The target is a DUF3368 domain-containing protein from unclassified Candidatus Bathyarchaeota.

Target sequence: MKPLIFNATPLIYITKVGLGKVFEDLKNEKLTSPEVKREVVNEGKRKGVPDAIILEKMFQNNIFKVTDIRNRKFLASLLETRGLHITDAEVLAIARERDGIAVIDDEVARKTARIYGISYVGTPYILMRAVVQRLITKERAKQAINEMIFAGWRCSIESYAKIMEAIEKL

Starting minibinder: SDEAERRAAAFRAALLAYLVFSFDGDKFDPDDDGDDATREFRRAVSSLIPEDRAEFDRVAREFEREHGVPEAARRLRRQ

The predicted pose of the binder on its target:
Amino acid sequence: MKPLIFNATPLIYITKVGLGKVFEDLKNEKLTSPEVKREVVNEGKRKGVPDAIILEKMFQNNIFKVTDIRNRKFLASLLETRGLHITDAEVLAIARERDGIAVIDDEVARKTARIYGISYVGTPYILMRAVVQRLITKERAKQAINEMIFAGWRCSIESYAKIMEAIEKL
Amino acid sequence: SDEAERRAAAFRAALLAYLVFSFDGDKFDPDDDGDDATREFRRAVSSLIPEDRAEFDRVAREFEREHGVPEAARRLRRQ
């Protein structure tokens, strides 16, 4: 089973909607980058967001493994991409090195993954995995999508319709 | 029964595997049997009894018609 390498967005929004337990119950090894951890814990705590404390505890309990990037040349190449943030670049580099799946939502990051043949999924996939594994209901997953959007997760009208129909079909 | 639960689990696993292809474009090569995701999808679909495979195809075609899917996902389902 391939490891999942999480960017900040799936960590933040799944935690914000009260579904952090899903991460614990997924069977995949769960990895992230040093910069992602810094963003979701340190910056989150500075901003006073409650999910930062919850995420910090999950890191302390080894739910996520912070993973070094060995191929610094590849990371440097990724960082030359216009509009690709350091956290996206680190997640993609780790996903390639570990033969894993990047969990990313940003369109520049997803396009970059396609160019380099790096496997990726979005945040909705984590919720759909939880439904298939019977950790949450379809109704709870659809509610979580709505709650994430309300909290600031970006989602087009077309993507929303596709996500909701996919969950319903499970 | 345990068999009914196994059938339902196999059906949901096949749908999830298919939907991953449909959301994430052509990151998987349907002609590459060395690709773990392609092998996992084929295993899930091949484990379906004929009635469940027919229902899977109906649901997948309905989703394709309503939302569109990448050609790679469509090819993989038909194989």
């Amino acid at each position: 089973m391939k490891p999942l390498i999480f960017n900040a967005t799936p960590l933040i929004y799944i935690t914000k909607v009260g579904l952090g337990k899903v991460f614990e119950d997924l069977k995949n090894e769960k990895l992230t980058s040093p910069e992602v951890k810094r963003e979701v814990v340190n910056e989150g705590k500075r901003k006073g967001v409650p999910d930062a404390i919850i995420l910090e505890k999950m890191f302390q309990n080894n739910i996520f493994k912070v993973t070094d990037i060995r191929n610094r040349k590849f990371l440097a190449s990724l960082l030359e991409t216009r509009g690709l943030h350091i956290t996206d670049a680190e997640v993609l580099a780790i996903a390639r090195e570990r033969d894993g799946i990047a969990v990313i939502d940003d369109e520049v990051a997803r396009k970059t993954a396609r160019i380099y043949g790096i496997s990726y999924v979005g945040t909705p996939y984590i919720l759909m995995r939880a439904v298939v594994q019977r950790l949450i209901t379809k109704e709870r997953a659809k509610q979580a999508i709505n709650e994430m959007i309300f909290a600031g997760w970006r989602c087009s009208i077309e993507s929303y319709a596709k996500i909701m129909e996919a969950i319903e079909k499970l | 029964s345990d068999e009914a639960e196994r059938r339902a689990a196999a059906f949901r696993a096949a749908l999830l595997a298919y939907l991953v292809f449909s959301f994430d474009g052509d990151k998987f090569d349907p002609d590459d049997d060395g690709d773990d995701a392609t092998r996992e999808f084929r295993r899930a679909v091949s484990s379906l009894i004929p009635e469940d495979r027919a229902e899977f195809d109906r649901v997948a075609r309905e989703f394709e018609r309503e939302h569109g899917v990448p050609e790679a996902a469509r090819r993989l389902r038909r194989q």

All structures and binding outcomes here are predictions, with no experimental measurement behind them.

## L16V in helix 1

With the binder swap L16V, is predicted binding tightened or loosened?

Loosened, by the look of it. L16 nestles against the target's Y125, M128, R129 and V132. With valine no reliable pose emerges, perhaps because the shorter side chain cannot fill this patch.

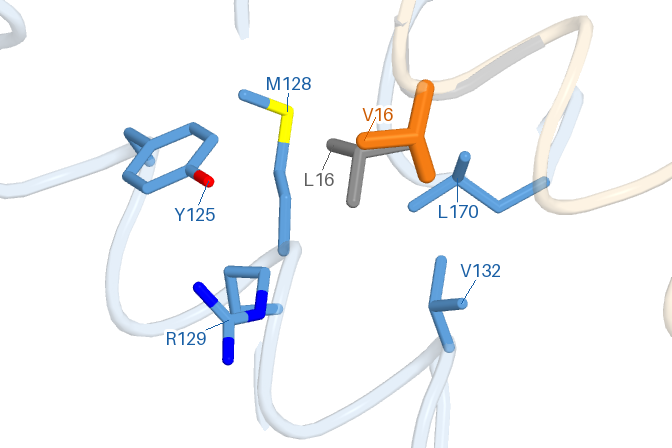
L16V overlaid on the earlier pose, with the old side chain gray, the new one orange and target Y125, M128, R129 and V132 blue. In every panel, a dashed line is a polar contact in that particular model; only those that persist from model to model count as bonds in the text.

## F63V in helix 3

Does F63V strengthen binding?

No, predicted binding gets weaker. F63 lies across the target's K162, E165 and A166. The variant cannot be placed confidently, which suggests that valine covers too little of this helix.

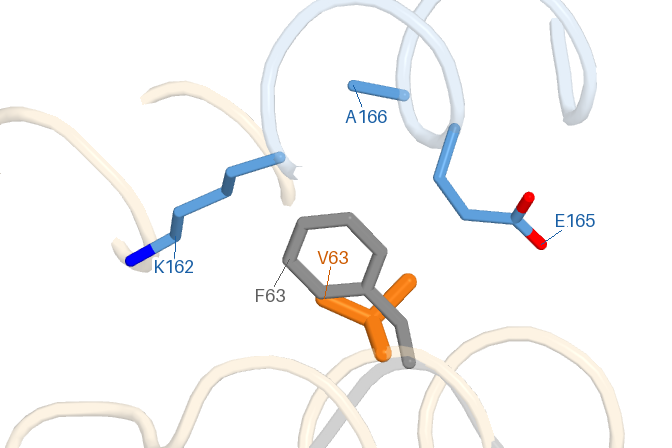
F63V overlaid on the earlier pose, beside target K162, E165 and A166.

## L19F in helix 1

How does L19F look for binding?

Promising: modelled binding improves, and the swap is kept. Leucine touches only the target's A166, while phenylalanine also reaches K169 and L170, probably burying more nonpolar surface.

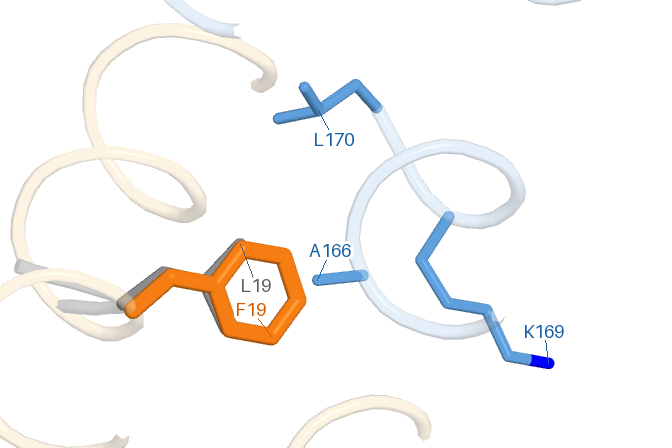
L19F beside target A166, K169 and L170.

## D24G+D26G in a loop

Does the D24G+D26G design gain or lose affinity?

It gains a great deal of predicted affinity, and both swaps carry forward. Position 24 gives up a salt bridge to target R110 and packing against Y120, but keeps its backbone hydrogen bond to Y120. Position 26, previously without a steady partner, now grazes Y120.

Binder V20 also reaches target V121, while F19 loses target K169 and F23 loses target M128. Glycine's flexibility may let the loop settle better, though neither swap can be credited alone.

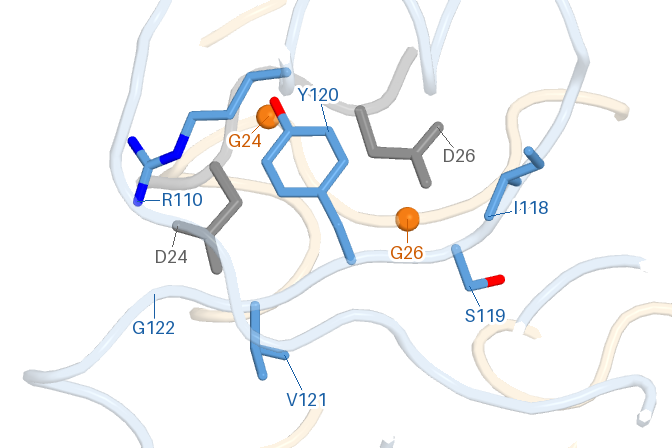
D24G+D26G near target R110, Y120 and V121.

## H67Q in helix 3

Is H67Q an improvement or a regression from the best design so far?

A predicted regression. Glutamine keeps histidine's contacts with target K162 and E165 but loses A161, so the ring may fit better. Target K169 also shifts from binder L15 to E62, F63 and E66.

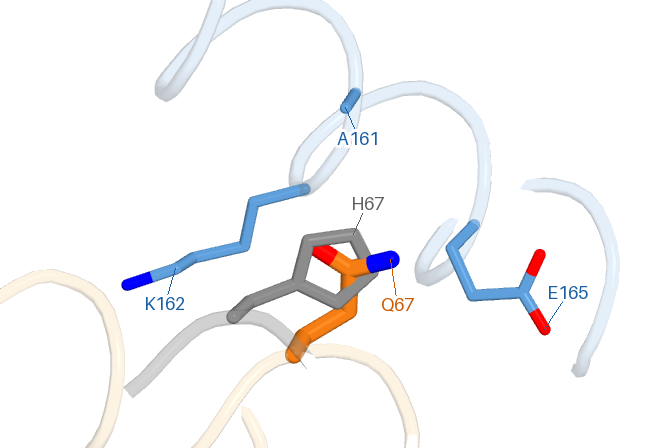
H67Q beside target A161, K162 and E165.

## E66R in helix 3

Is E66R good or bad news for binding?

Neither: predicted binding is about the same, so E66 stays. Arginine replaces a like-charge pairing with target E165 by a salt bridge, and binder H67 gains a hydrogen bond to E165. Competition from water may limit what these bonds are worth.

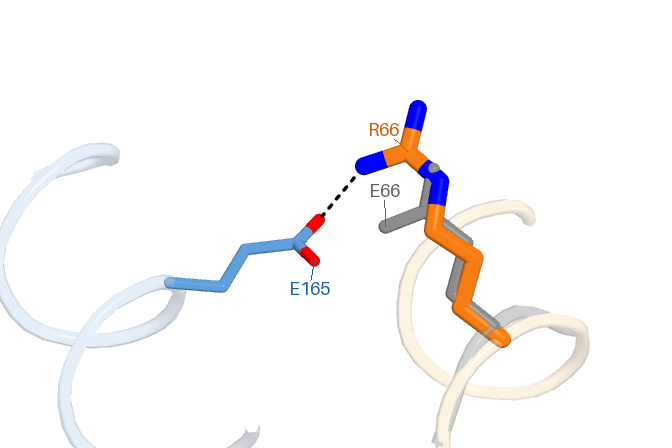
E66R beside target E165.

## F63D in helix 3

With F63D, is binding tightened or loosened?

Greatly loosened, in the prediction. The ring that covers target K162, E165 and A166 is gone, and no dependable pose remains. Aspartate, like valine, probably offers too little surface, and it may also repel E165.

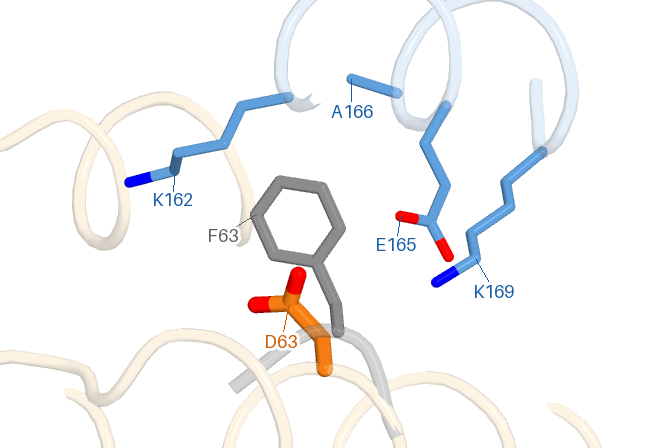
F63D with target K162, E165, A166 and K169.

## V69D in a loop

Does V69D strengthen binding?

No, computed binding gets much weaker. Valine only brushes target K162, and aspartate finds no steady partner. Binder F23 regains target M128, but binder G68 loses its backbone hydrogen bond to K162, suggesting that the new charge unsettles this loop.

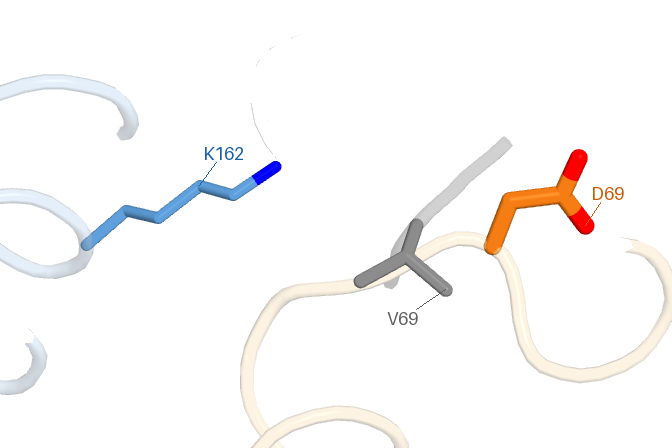
V69D near target K162.

## A72F in helix 4

How does A72F look for binding?

Poor: predicted binding deteriorates. Neither side chain touches the target steadily, so the contacts do not explain the result.

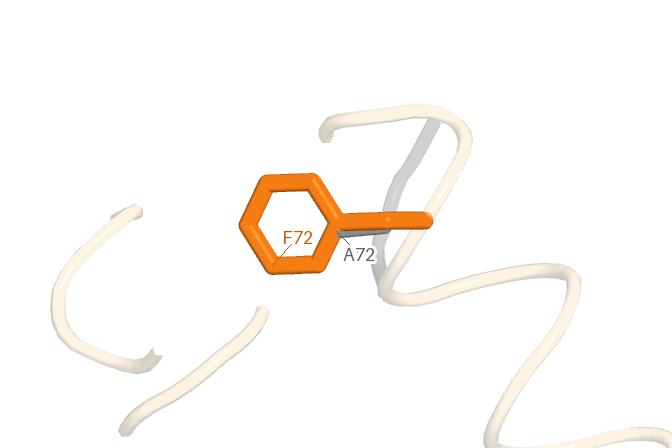
A72F, with no target residue close enough to show.

## D36L in helix 2

Does the D36L design gain or lose affinity?

It loses predicted affinity. Leucine keeps aspartate's contact with target K2 and adds I101. The extra packing may not make up for removing a negative charge beside that lysine.

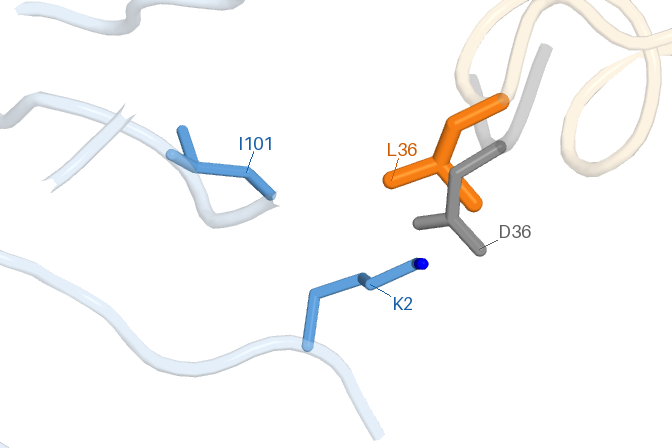
D36L beside target K2 and I101.

## L48F in a loop

Is L48F an improvement or a regression from the best design so far?

A predicted improvement, and it is kept. Neither residue has a steady target contact, so the effect is presumably indirect. Binder F19 and F23 both gain packing against target M128, and binder K27 forms a salt bridge with target D99. Meanwhile, V20 loses target V121, and G24 loses its hydrogen bond to target Y120.

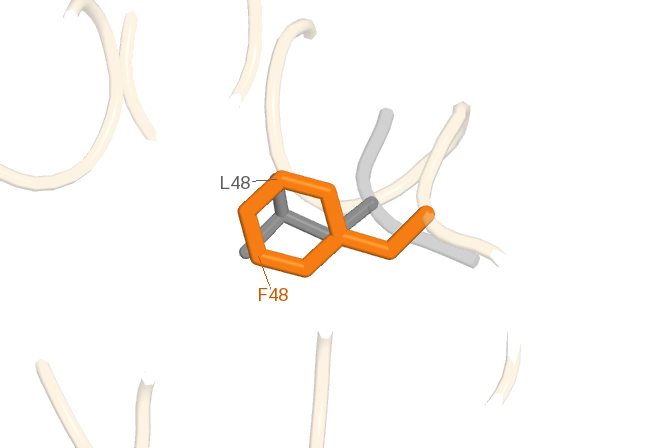
L48F, with no target residue near enough to draw.

## E5W in helix 1

Is E5W good or bad news for binding?

Bad news: predicted binding suffers badly. Neither residue holds a lasting contact with the target. Binder K27 slips off target S119, but that hardly explains so large a drop.

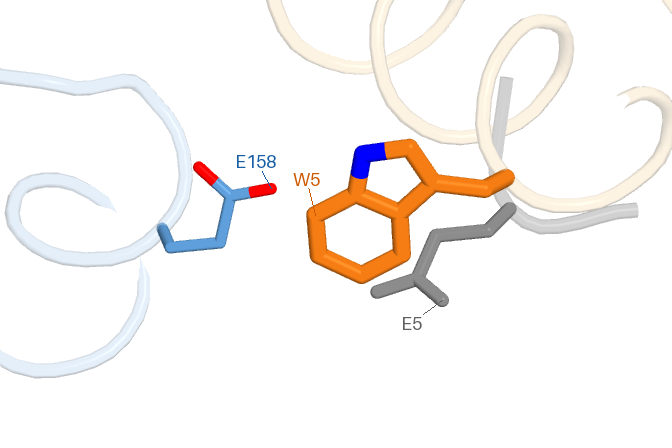
E5W and target E158, with the old binder overlaid on the new pose.

## F23Y+H67S in helices 1 and 3

With F23Y+H67S, is binding tightened or loosened?

Much loosened, as modelled. Tyrosine retains phenylalanine's packing against target M128, K162, I163 and A166, and hydrogen-bonds to the backbone of K162 and I163. Serine still touches K162 but trades packing against target A161 and E165 for a hydrogen bond to E165.

Binder F63 gains target K169, while binder F19, S22 and F28 lose their contacts with target M128, K162 and Y120, respectively. The new polar bonds seem not to repay these losses, though the blame cannot be divided between the swaps.

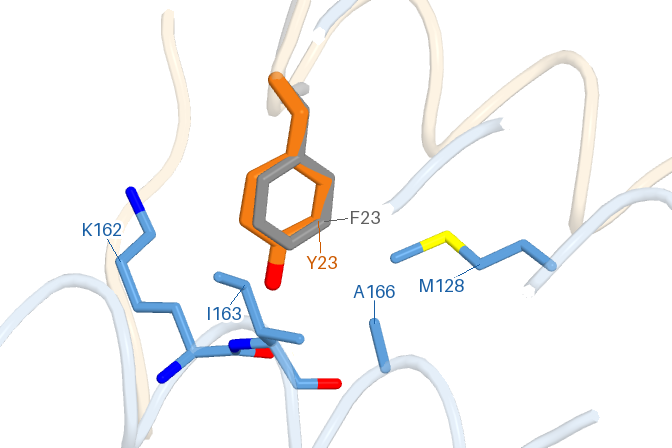
F23Y among target M128, K162, I163 and A166.

## A13S+P50K in helices 1 and 3

Does A13S+P50K strengthen binding?

No, predicted binding gets far weaker. Beforehand, A13 only skims target V132 and P50 has no steady contact. Afterwards, the binder has no reliable pose. Such sparse contacts neither explain the loss nor single out one swap.

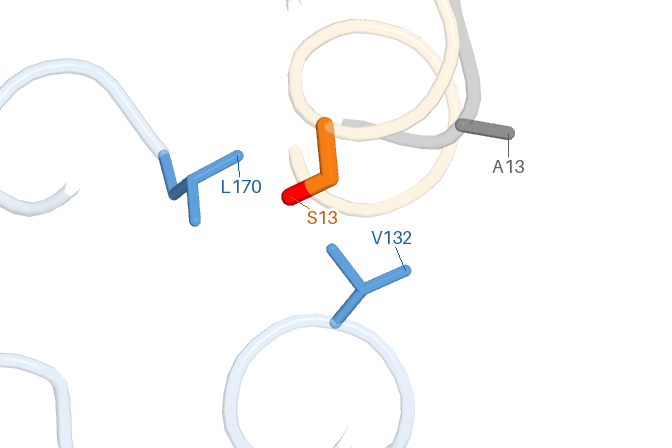
A13S overlaid on the earlier pose, near target V132 and L170.

## K27E in a loop

How does K27E look for binding?

Poor: computed binding declines. Glutamate still rests against target G117 and S119, but the salt bridge to target D99 disappears. Reversing the charge probably turns attraction into repulsion.

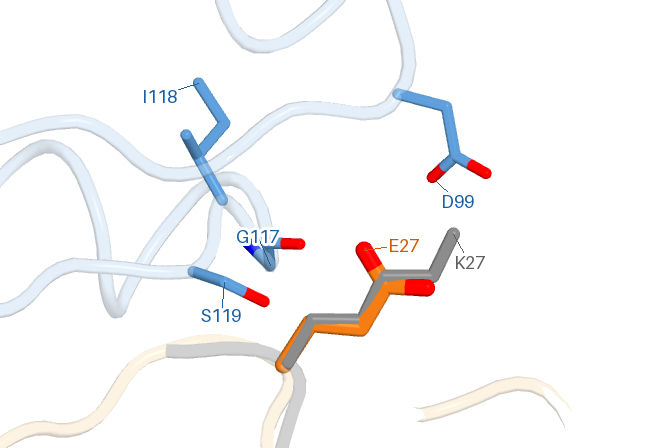
K27E beside target D99, G117 and S119.

## What this target wants

The best design overall carries L19F+D24G+D26G+L48F and is predicted to bind far better than the start.

Its sequence: SDEAERRAAAFRAALLAYFVFSFGGGKFDPDDDGDDATREFRRAVSSFIPEDRAEFDRVAREFEREHGVPEAARRLRRQ

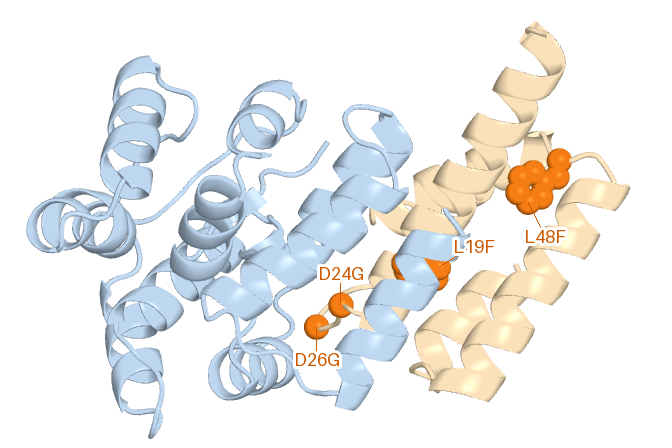
The final complex, with the target pale blue, the binder pale orange and side chains that differ from the start as orange spheres.

The predictions favor sizeable nonpolar side chains on binder helix 1, where L16, F19 and F23 together cover target Y125, M128, V132, I163, A166 and L170. On helix 3 they favor rings, with F63 and H67 against target K162 and E165. The binder backbone at S22 and G68 also hydrogen-bonds to K162.

After helix 1, they favor the glycine pair at 24 and 26, in a loop where G25 and F28 meet target Y120. Complementary charges are preferred nearby, with binder K27 by target D99 and binder D36 by target K2. Away from the interface, phenylalanine beats leucine at 48.

They argue against shrinking L16 or F63, placing acids at 27, 63 or 69, and adding bulky aromatics at 5 or 72. An extra salt bridge or hydrogen bond does not by itself ensure better predicted binding.